Mutating a nanobody against IscU

The starting design is a nanobody (VHH) that sits against a mostly helical surface of IscU, an iron-sulfur cluster assembly protein, here from Lactobacillaceae. Its CDR3 loop makes nearly all the contacts, with some help from CDR1. Every structure and every change in binding described here is a computed prediction rather than a measurement.

Target sequence: MSNLNNLYRQAILEEANHPRHKGKLENESVEVELRNPTCGDVITLTALIEDNKIKDIAFDGYGCTISQSSASIMTNEVLNKDFDTIKNMVLSFSDMITKEVKPDRKVLGEAIILEGVKQFPARIKCAMLSWKAIYQLIEKYEGKGEKND

Starting nanobody: QVQLVESGGGPVEAGGSLRLSCAASGRFNSKYLVAWFRQAPGKEREFLSVLRWSDGSTSIADSVKGRFTMSRDPAKITVYLQMNGLKPEDTAVYYCAAGNIHFVIDPSDPDDYDDWGQGTQVTVSS

Residues are numbered sequentially along each chain, not by an antibody scheme. In the binder's CDR3, Phe103 nestles among the target's Val90, Met128, Lys132 and Tyr135. Beside it, His102 rests on target Leu91 and makes a backbone hydrogen bond to target Ser94, while Ile105 lies against target Ile124 and Lys125. Binder Asp111 meets Pro37 in a target loop.

Salt bridges complete the interface. Binder Asp109 and Asp112 both pair with target Lys125, binder Asp114 pairs with target Lys132, and Arg27 in CDR1 reaches target Glu142 and Glu146. All mutations are in the binder, and each mutant is compared with the parent sequence, meaning the best design so far.

If Lys31Gly and Asp109Val are made, the binder is predicted to bind the target worse. Lys31, in CDR1, only grazes target Leu91 and Tyr135, and glycine makes no lasting contact. Valine at 109 has no charge, so the salt bridge to target Lys125 dwindles to a faint touch, and binder Arg27 also loses its bridge to target Glu142. The lost charge pairs are a plausible cause, though the two mutations cannot be separated. Neither is kept.

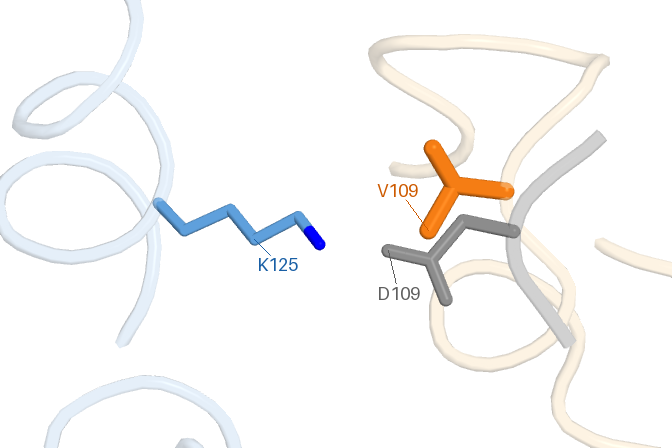
Asp109Val beside target Lys125, with the old side chain in gray, the new one in orange and the target residue in blue. The close-ups each come from a single predicted structure, whose polar contacts are dashed; the text goes by what most predictions agree on, which may be fewer bonds.

Here is how the mutant with Asn100Phe and His102Tyr fares: it is expected to bind better. Asn100 hardly reaches target Tyr135, whereas phenylalanine lies against both Tyr135 and Leu91. Tyrosine at 102 keeps the contact with target Leu91 and the backbone hydrogen bond to Ser94, and now also presses against that serine. The larger rings probably cover this partly hydrophobic helical surface more fully. Both mutations enter the parent sequence.

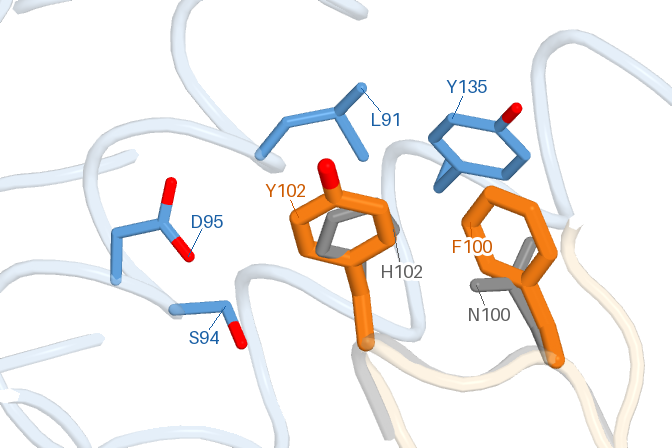
His102Tyr and Asn100Phe with target Leu91, Ser94, Asp95 and Tyr135.

Tyr102Phe with Asp112Glu makes predicted binding much weaker. The mutant cannot be placed reliably on the target, so there are no new contacts to read. One mutation takes the hydroxyl from the ring lying on target Leu91 and Ser94, and the other lengthens an acid paired with target Lys125. Both look conservative, but a salt bridge depends on geometry as well as charge, and an extra methylene may upset it. The parent sequence stands.

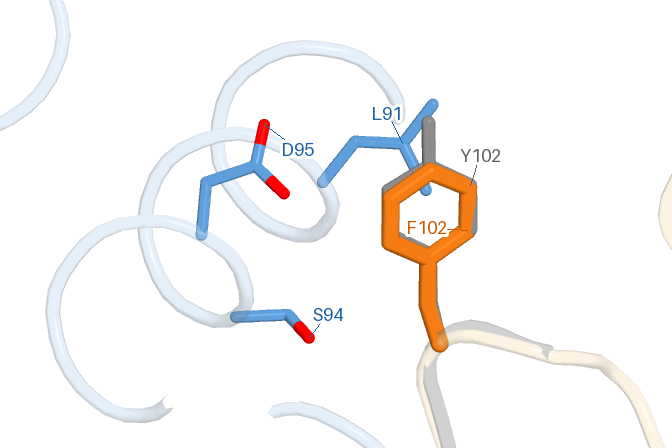
Tyr102Phe with target Leu91, Ser94 and Asp95.

Introduced into the binder, Phe100Pro and Ile105Leu give a computed affinity that is severely compromised. No trustworthy complex emerges. Proline removes the ring that covers target Leu91 and Tyr135 and restricts the backbone, which could reshape CDR3. Leucine moves the branch point of the side chain next to target Ile124 and Lys125. Proline is chemically the more drastic change, but either may contribute, and both are dropped.

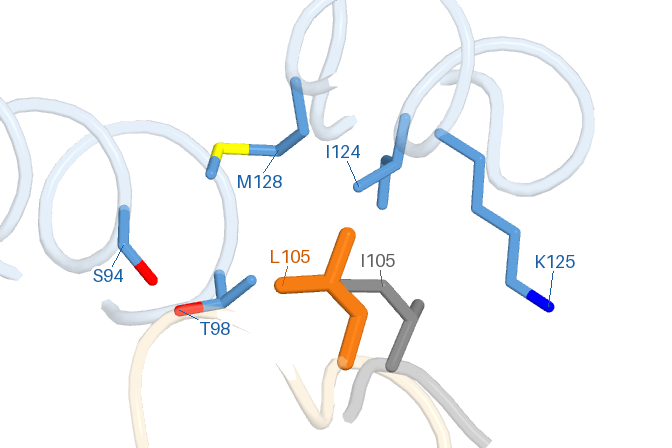
Ile105Leu with target Thr98, Ile124, Lys125 and Met128.

For Tyr102Lys and Asp112Glu against this target, the prediction is strongly unfavorable. The binding arrangement is too uncertain to interpret. Lysine puts a flexible, charged chain where a flat ring lies on target Leu91, which would seem a poor exchange. However, Asp112Glu has now appeared in two large setbacks and could be their common cause. The parent sequence is unchanged.

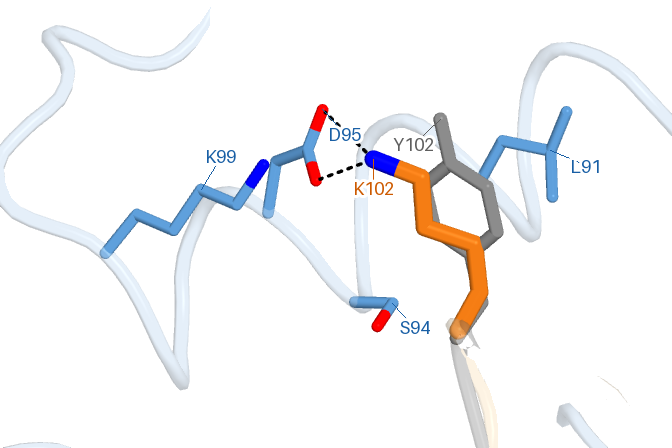
Tyr102Lys with target Leu91, Ser94, Asp95 and Lys99.

Here is the takeaway for Phe103Val with Asp111Glu: modelled binding deteriorates sharply. In the parent sequence, Phe103 spans target Val90, Met128, Lys132 and Tyr135, and valine, though hydrophobic, is probably too short to do the same. Glutamate at 111 keeps the negative charge near target Pro37 on a longer chain. With no dependable structure for the mutant, blaming the lost ring remains an inference. Neither mutation is carried forward.

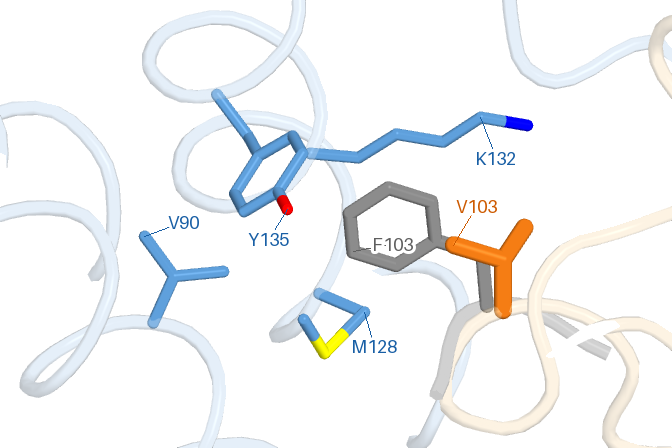
Phe103Val, overlaid on the parent's pose, with target Val90, Met128, Lys132 and Tyr135.

If Ile101Tyr and Asp111Trp are made, the binder is expected to bind the target better. Ile101 has no consistent partner, but tyrosine reaches Lys99 in a target loop and lies against it. At 111 the partner is still target Pro37, now met by an indole instead of a carboxylate. Aromatic faces tend to suit both proline rings and the aliphatic stretch of lysine, so either mutation could supply the gain. Both join the parent sequence.

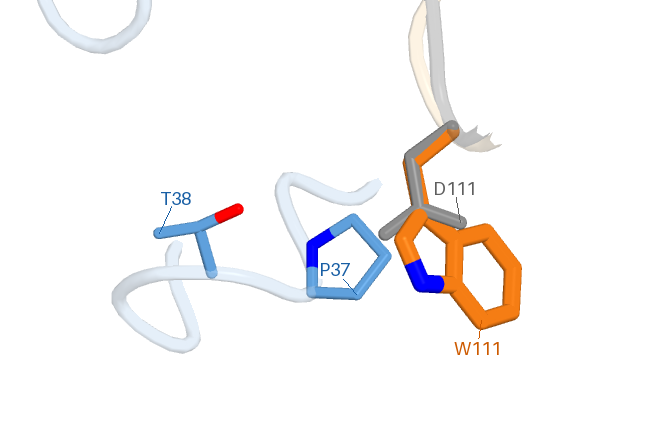
Asp111Trp with target Pro37 and Thr38.

As for the mutant with Tyr102Arg and Asp109His, it is predicted to bind far worse. Its position on the target is unresolved, leaving only the old contacts as a guide. Arginine replaces the ring on target Leu91 and Ser94 with a positive charge, and histidine takes away one of the acids paired with target Lys125. Both shift CDR3 toward positive charge, which may sit badly on a surface bearing several lysines. Both are discarded.

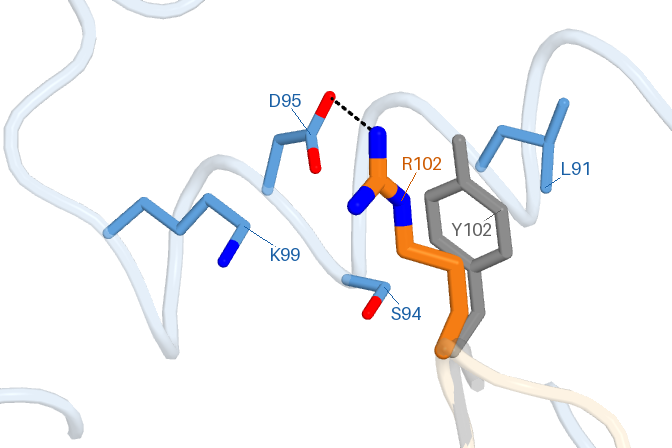
Tyr102Arg with target Leu91, Ser94, Asp95 and Lys99.

Trp111Phe with Asp112Asn makes computed binding much weaker. No reliable picture of the complex is available. Phenylalanine still offers a ring to target Pro37, whereas asparagine keeps roughly the shape of aspartate without the charge needed to bridge to target Lys125. Since the earlier mutants altered at 112 also fare badly, suspicion falls on that position, although it has not been changed alone. The parent sequence stays as it is.

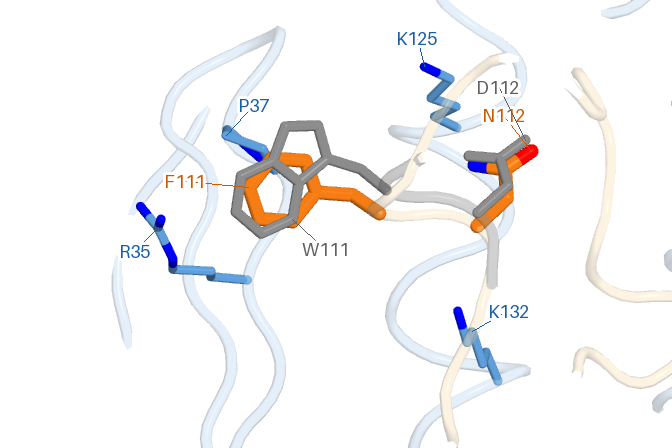
Trp111Phe and Asp112Asn with target Arg35, Pro37, Lys125 and Lys132.

Introduced together, Tyr102Phe and Trp111Leu give a predicted affinity that is reduced. Phe102 keeps the contact with target Leu91 and the backbone hydrogen bond to Ser94, but leans on target Val90 and Tyr135 instead of the serine. Leu111 still meets target Pro37. Elsewhere, binder Phe100 leaves target Leu91, binder Tyr101 leaves target Lys99, and binder Asp114 loses a hydrogen bond that it makes to target Gln136 in the parent sequence.

The loop appears to settle differently, at a net cost, and the mutant is set aside. Still, Phe102 is compatible with a defined complex here, which hints that Asp112Glu is the greater problem in their earlier pairing.

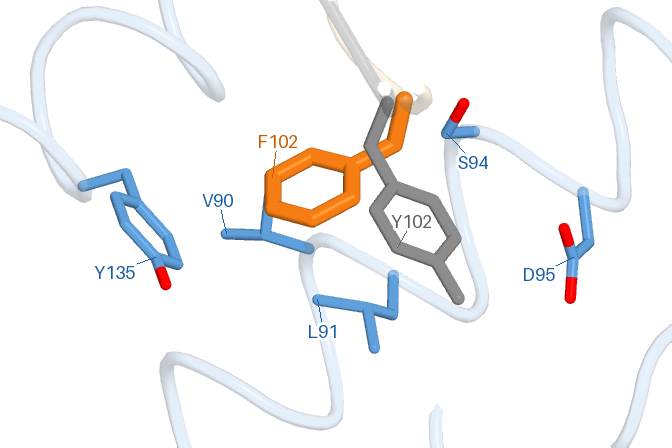
Tyr102Phe with target Val90, Leu91, Ser94, Asp95 and Tyr135.

For Arg27Lys and Phe100Leu, the modelled effect on binding is unfavorable. In the current parent sequence, Arg27 pairs with target Glu139 and Glu146, and lysine preserves both bridges. Leucine at 100 holds on to target Tyr135 but no longer reaches Leu91. Binder Tyr102 picks up target Val90 and Tyr135, while Tyr101 loses target Lys99 and Asp114 loses its hydrogen bond to target Gln136. These shifts suggest that the ring at 100 helps position its neighbors, though a cost from Arg27Lys cannot be excluded. Neither mutation is kept.

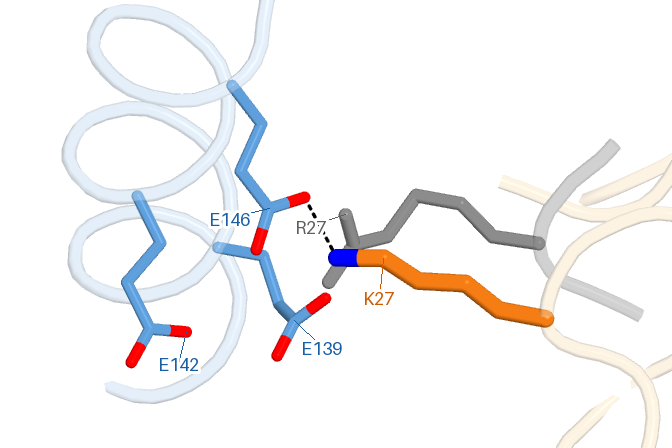
Arg27Lys with target Glu139, Glu142 and Glu146.

The takeaway for Ile105Met with Asp114Gly is that predicted binding deteriorates greatly. Methionine retains the contacts with target Ile124 and Lys125 and adds Thr98 and Met128. Glycine, however, gives up both the salt bridge to target Lys132 and the hydrogen bond to Gln136, and it may loosen the end of CDR3. A reasonable reading is that wider contact at 105 cannot repay the loss of this polar anchor, if methionine helps at all. The parent sequence is retained.

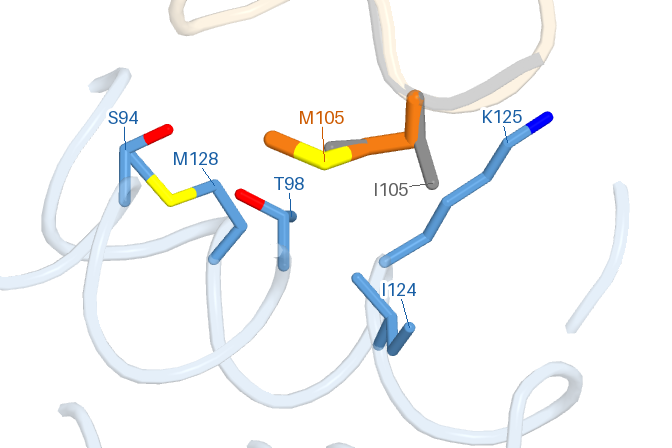
Ile105Met with target Thr98, Ile124, Lys125 and Met128.

If Tyr101Trp and Asp109Gly are made, the binder is expected to bind far worse. Tryptophan lies against target Lys99 as tyrosine does, while glycine abandons the salt bridge to target Lys125. Valine, histidine and glycine at 109 have now each appeared in a poorer mutant, which points to a need for the acid, although the bulkier ring at 101 may have its own cost. Both mutations are left behind.

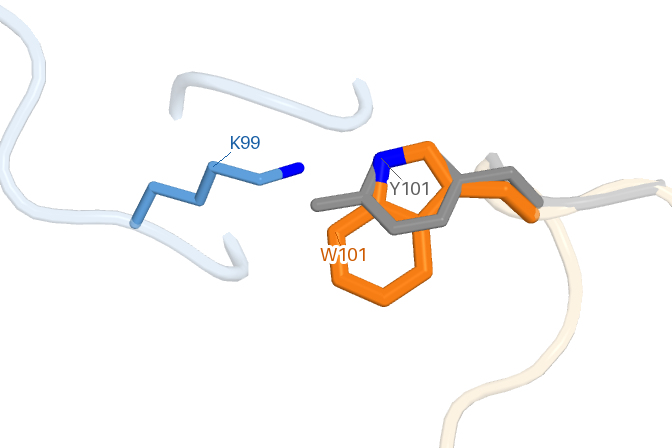
Tyr101Trp with target Lys99.

Here is how things stand with Lys31Asp and Trp111Phe: the mutant is predicted to bind better. Lys31 only brushes target Leu91, and aspartate has no stable partner. Phenylalanine at 111 rests on target Pro37, as tryptophan does. The contacts therefore do not explain the gain. The result does show that Phe111 can be tolerated, adding to the case against Asp112Asn in their earlier pairing. Both mutations pass into the parent sequence.

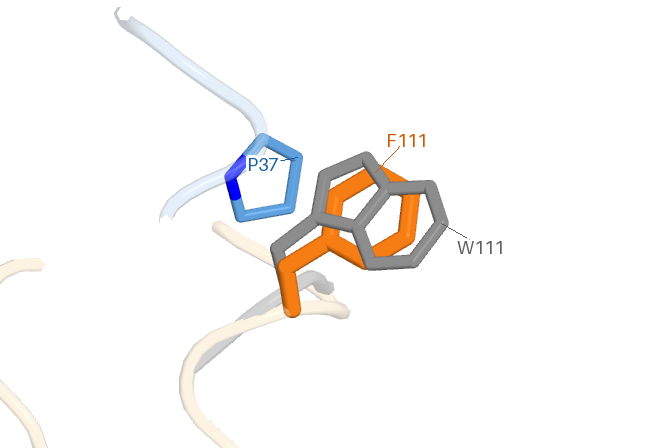
Trp111Phe with target Pro37.

Phe103Asp with Asp112His makes modelled binding much weaker. The mutant finds no convincing placement on the target. In the parent's arrangement, aspartate would put a small, charged group where a ring sits among target Val90, Met128, Lys132 and Tyr135, probably at a high cost in lost packing and hydration. Histidine at 112 would also remove a salt bridge to target Lys125. Either could be enough, and neither is adopted.

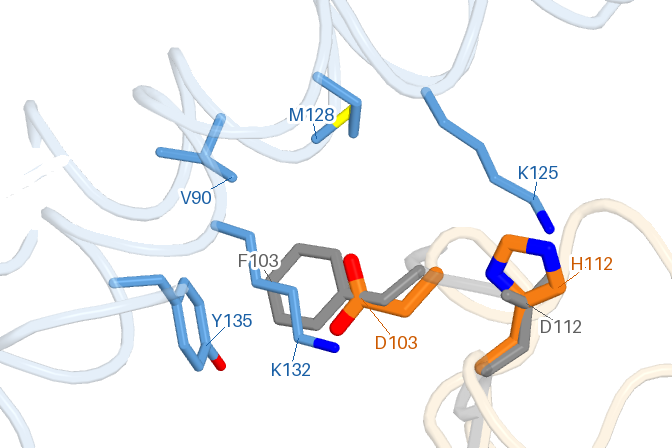
Phe103Asp and Asp112His, overlaid on the parent's pose, with target Val90, Lys125, Met128, Lys132 and Tyr135.

The best design overall carries Lys31Asp, Asn100Phe, Ile101Tyr, His102Tyr and Asp111Phe. It is predicted to bind far better than the starting nanobody, and its interface is modelled with confidence. In this complex, binder Tyr101 both lies against target Lys99 and hydrogen bonds to it, and binder Tyr102 extends its contact to target Asp95.

Final nanobody: QVQLVESGGGPVEAGGSLRLSCAASGRFNSDYLVAWFRQAPGKEREFLSVLRWSDGSTSIADSVKGRFTMSRDPAKITVYLQMNGLKPEDTAVYYCAAGFYYFVIDPSDPFDYDDWGQGTQVTVSS

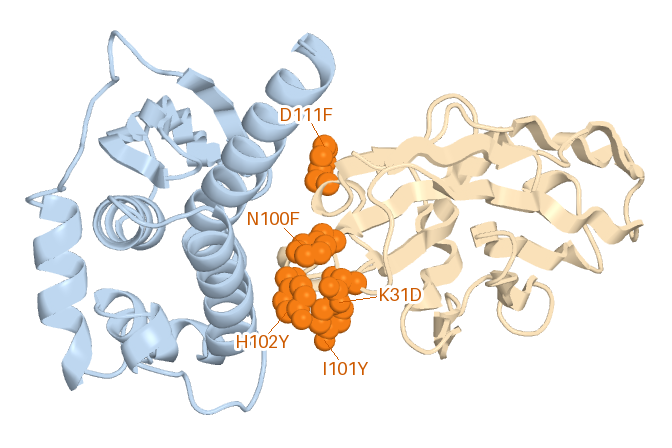
The whole final complex, with the target in pale blue, the binder in pale orange and the side chains that differ from the start as orange spheres.

Against this target, the predictions favor a run of aromatic residues in CDR3: Phe100 on target Leu91 and Tyr135, Tyr101 on target Lys99, Tyr102 along target Leu91, Ser94 and Asp95, and Phe103 among target Val90, Met128, Lys132 and Tyr135. They also favor a ring at 111 against target Pro37 and retain isoleucine at 105 beside target Ile124 and Lys125. Because the mutations come in pairs, the preference at any single position is an inference.

Around these residues, the predictions favor matched charges: binder Asp109 and Asp112 for target Lys125, binder Asp114 for target Lys132 and Gln136, and binder Arg27 for target Glu139 and Glu146. They argue against giving up the rings at 100 and 103, placing a positive charge at 102, or replacing any of those aspartates, even with a residue as similar as glutamate or asparagine at 112.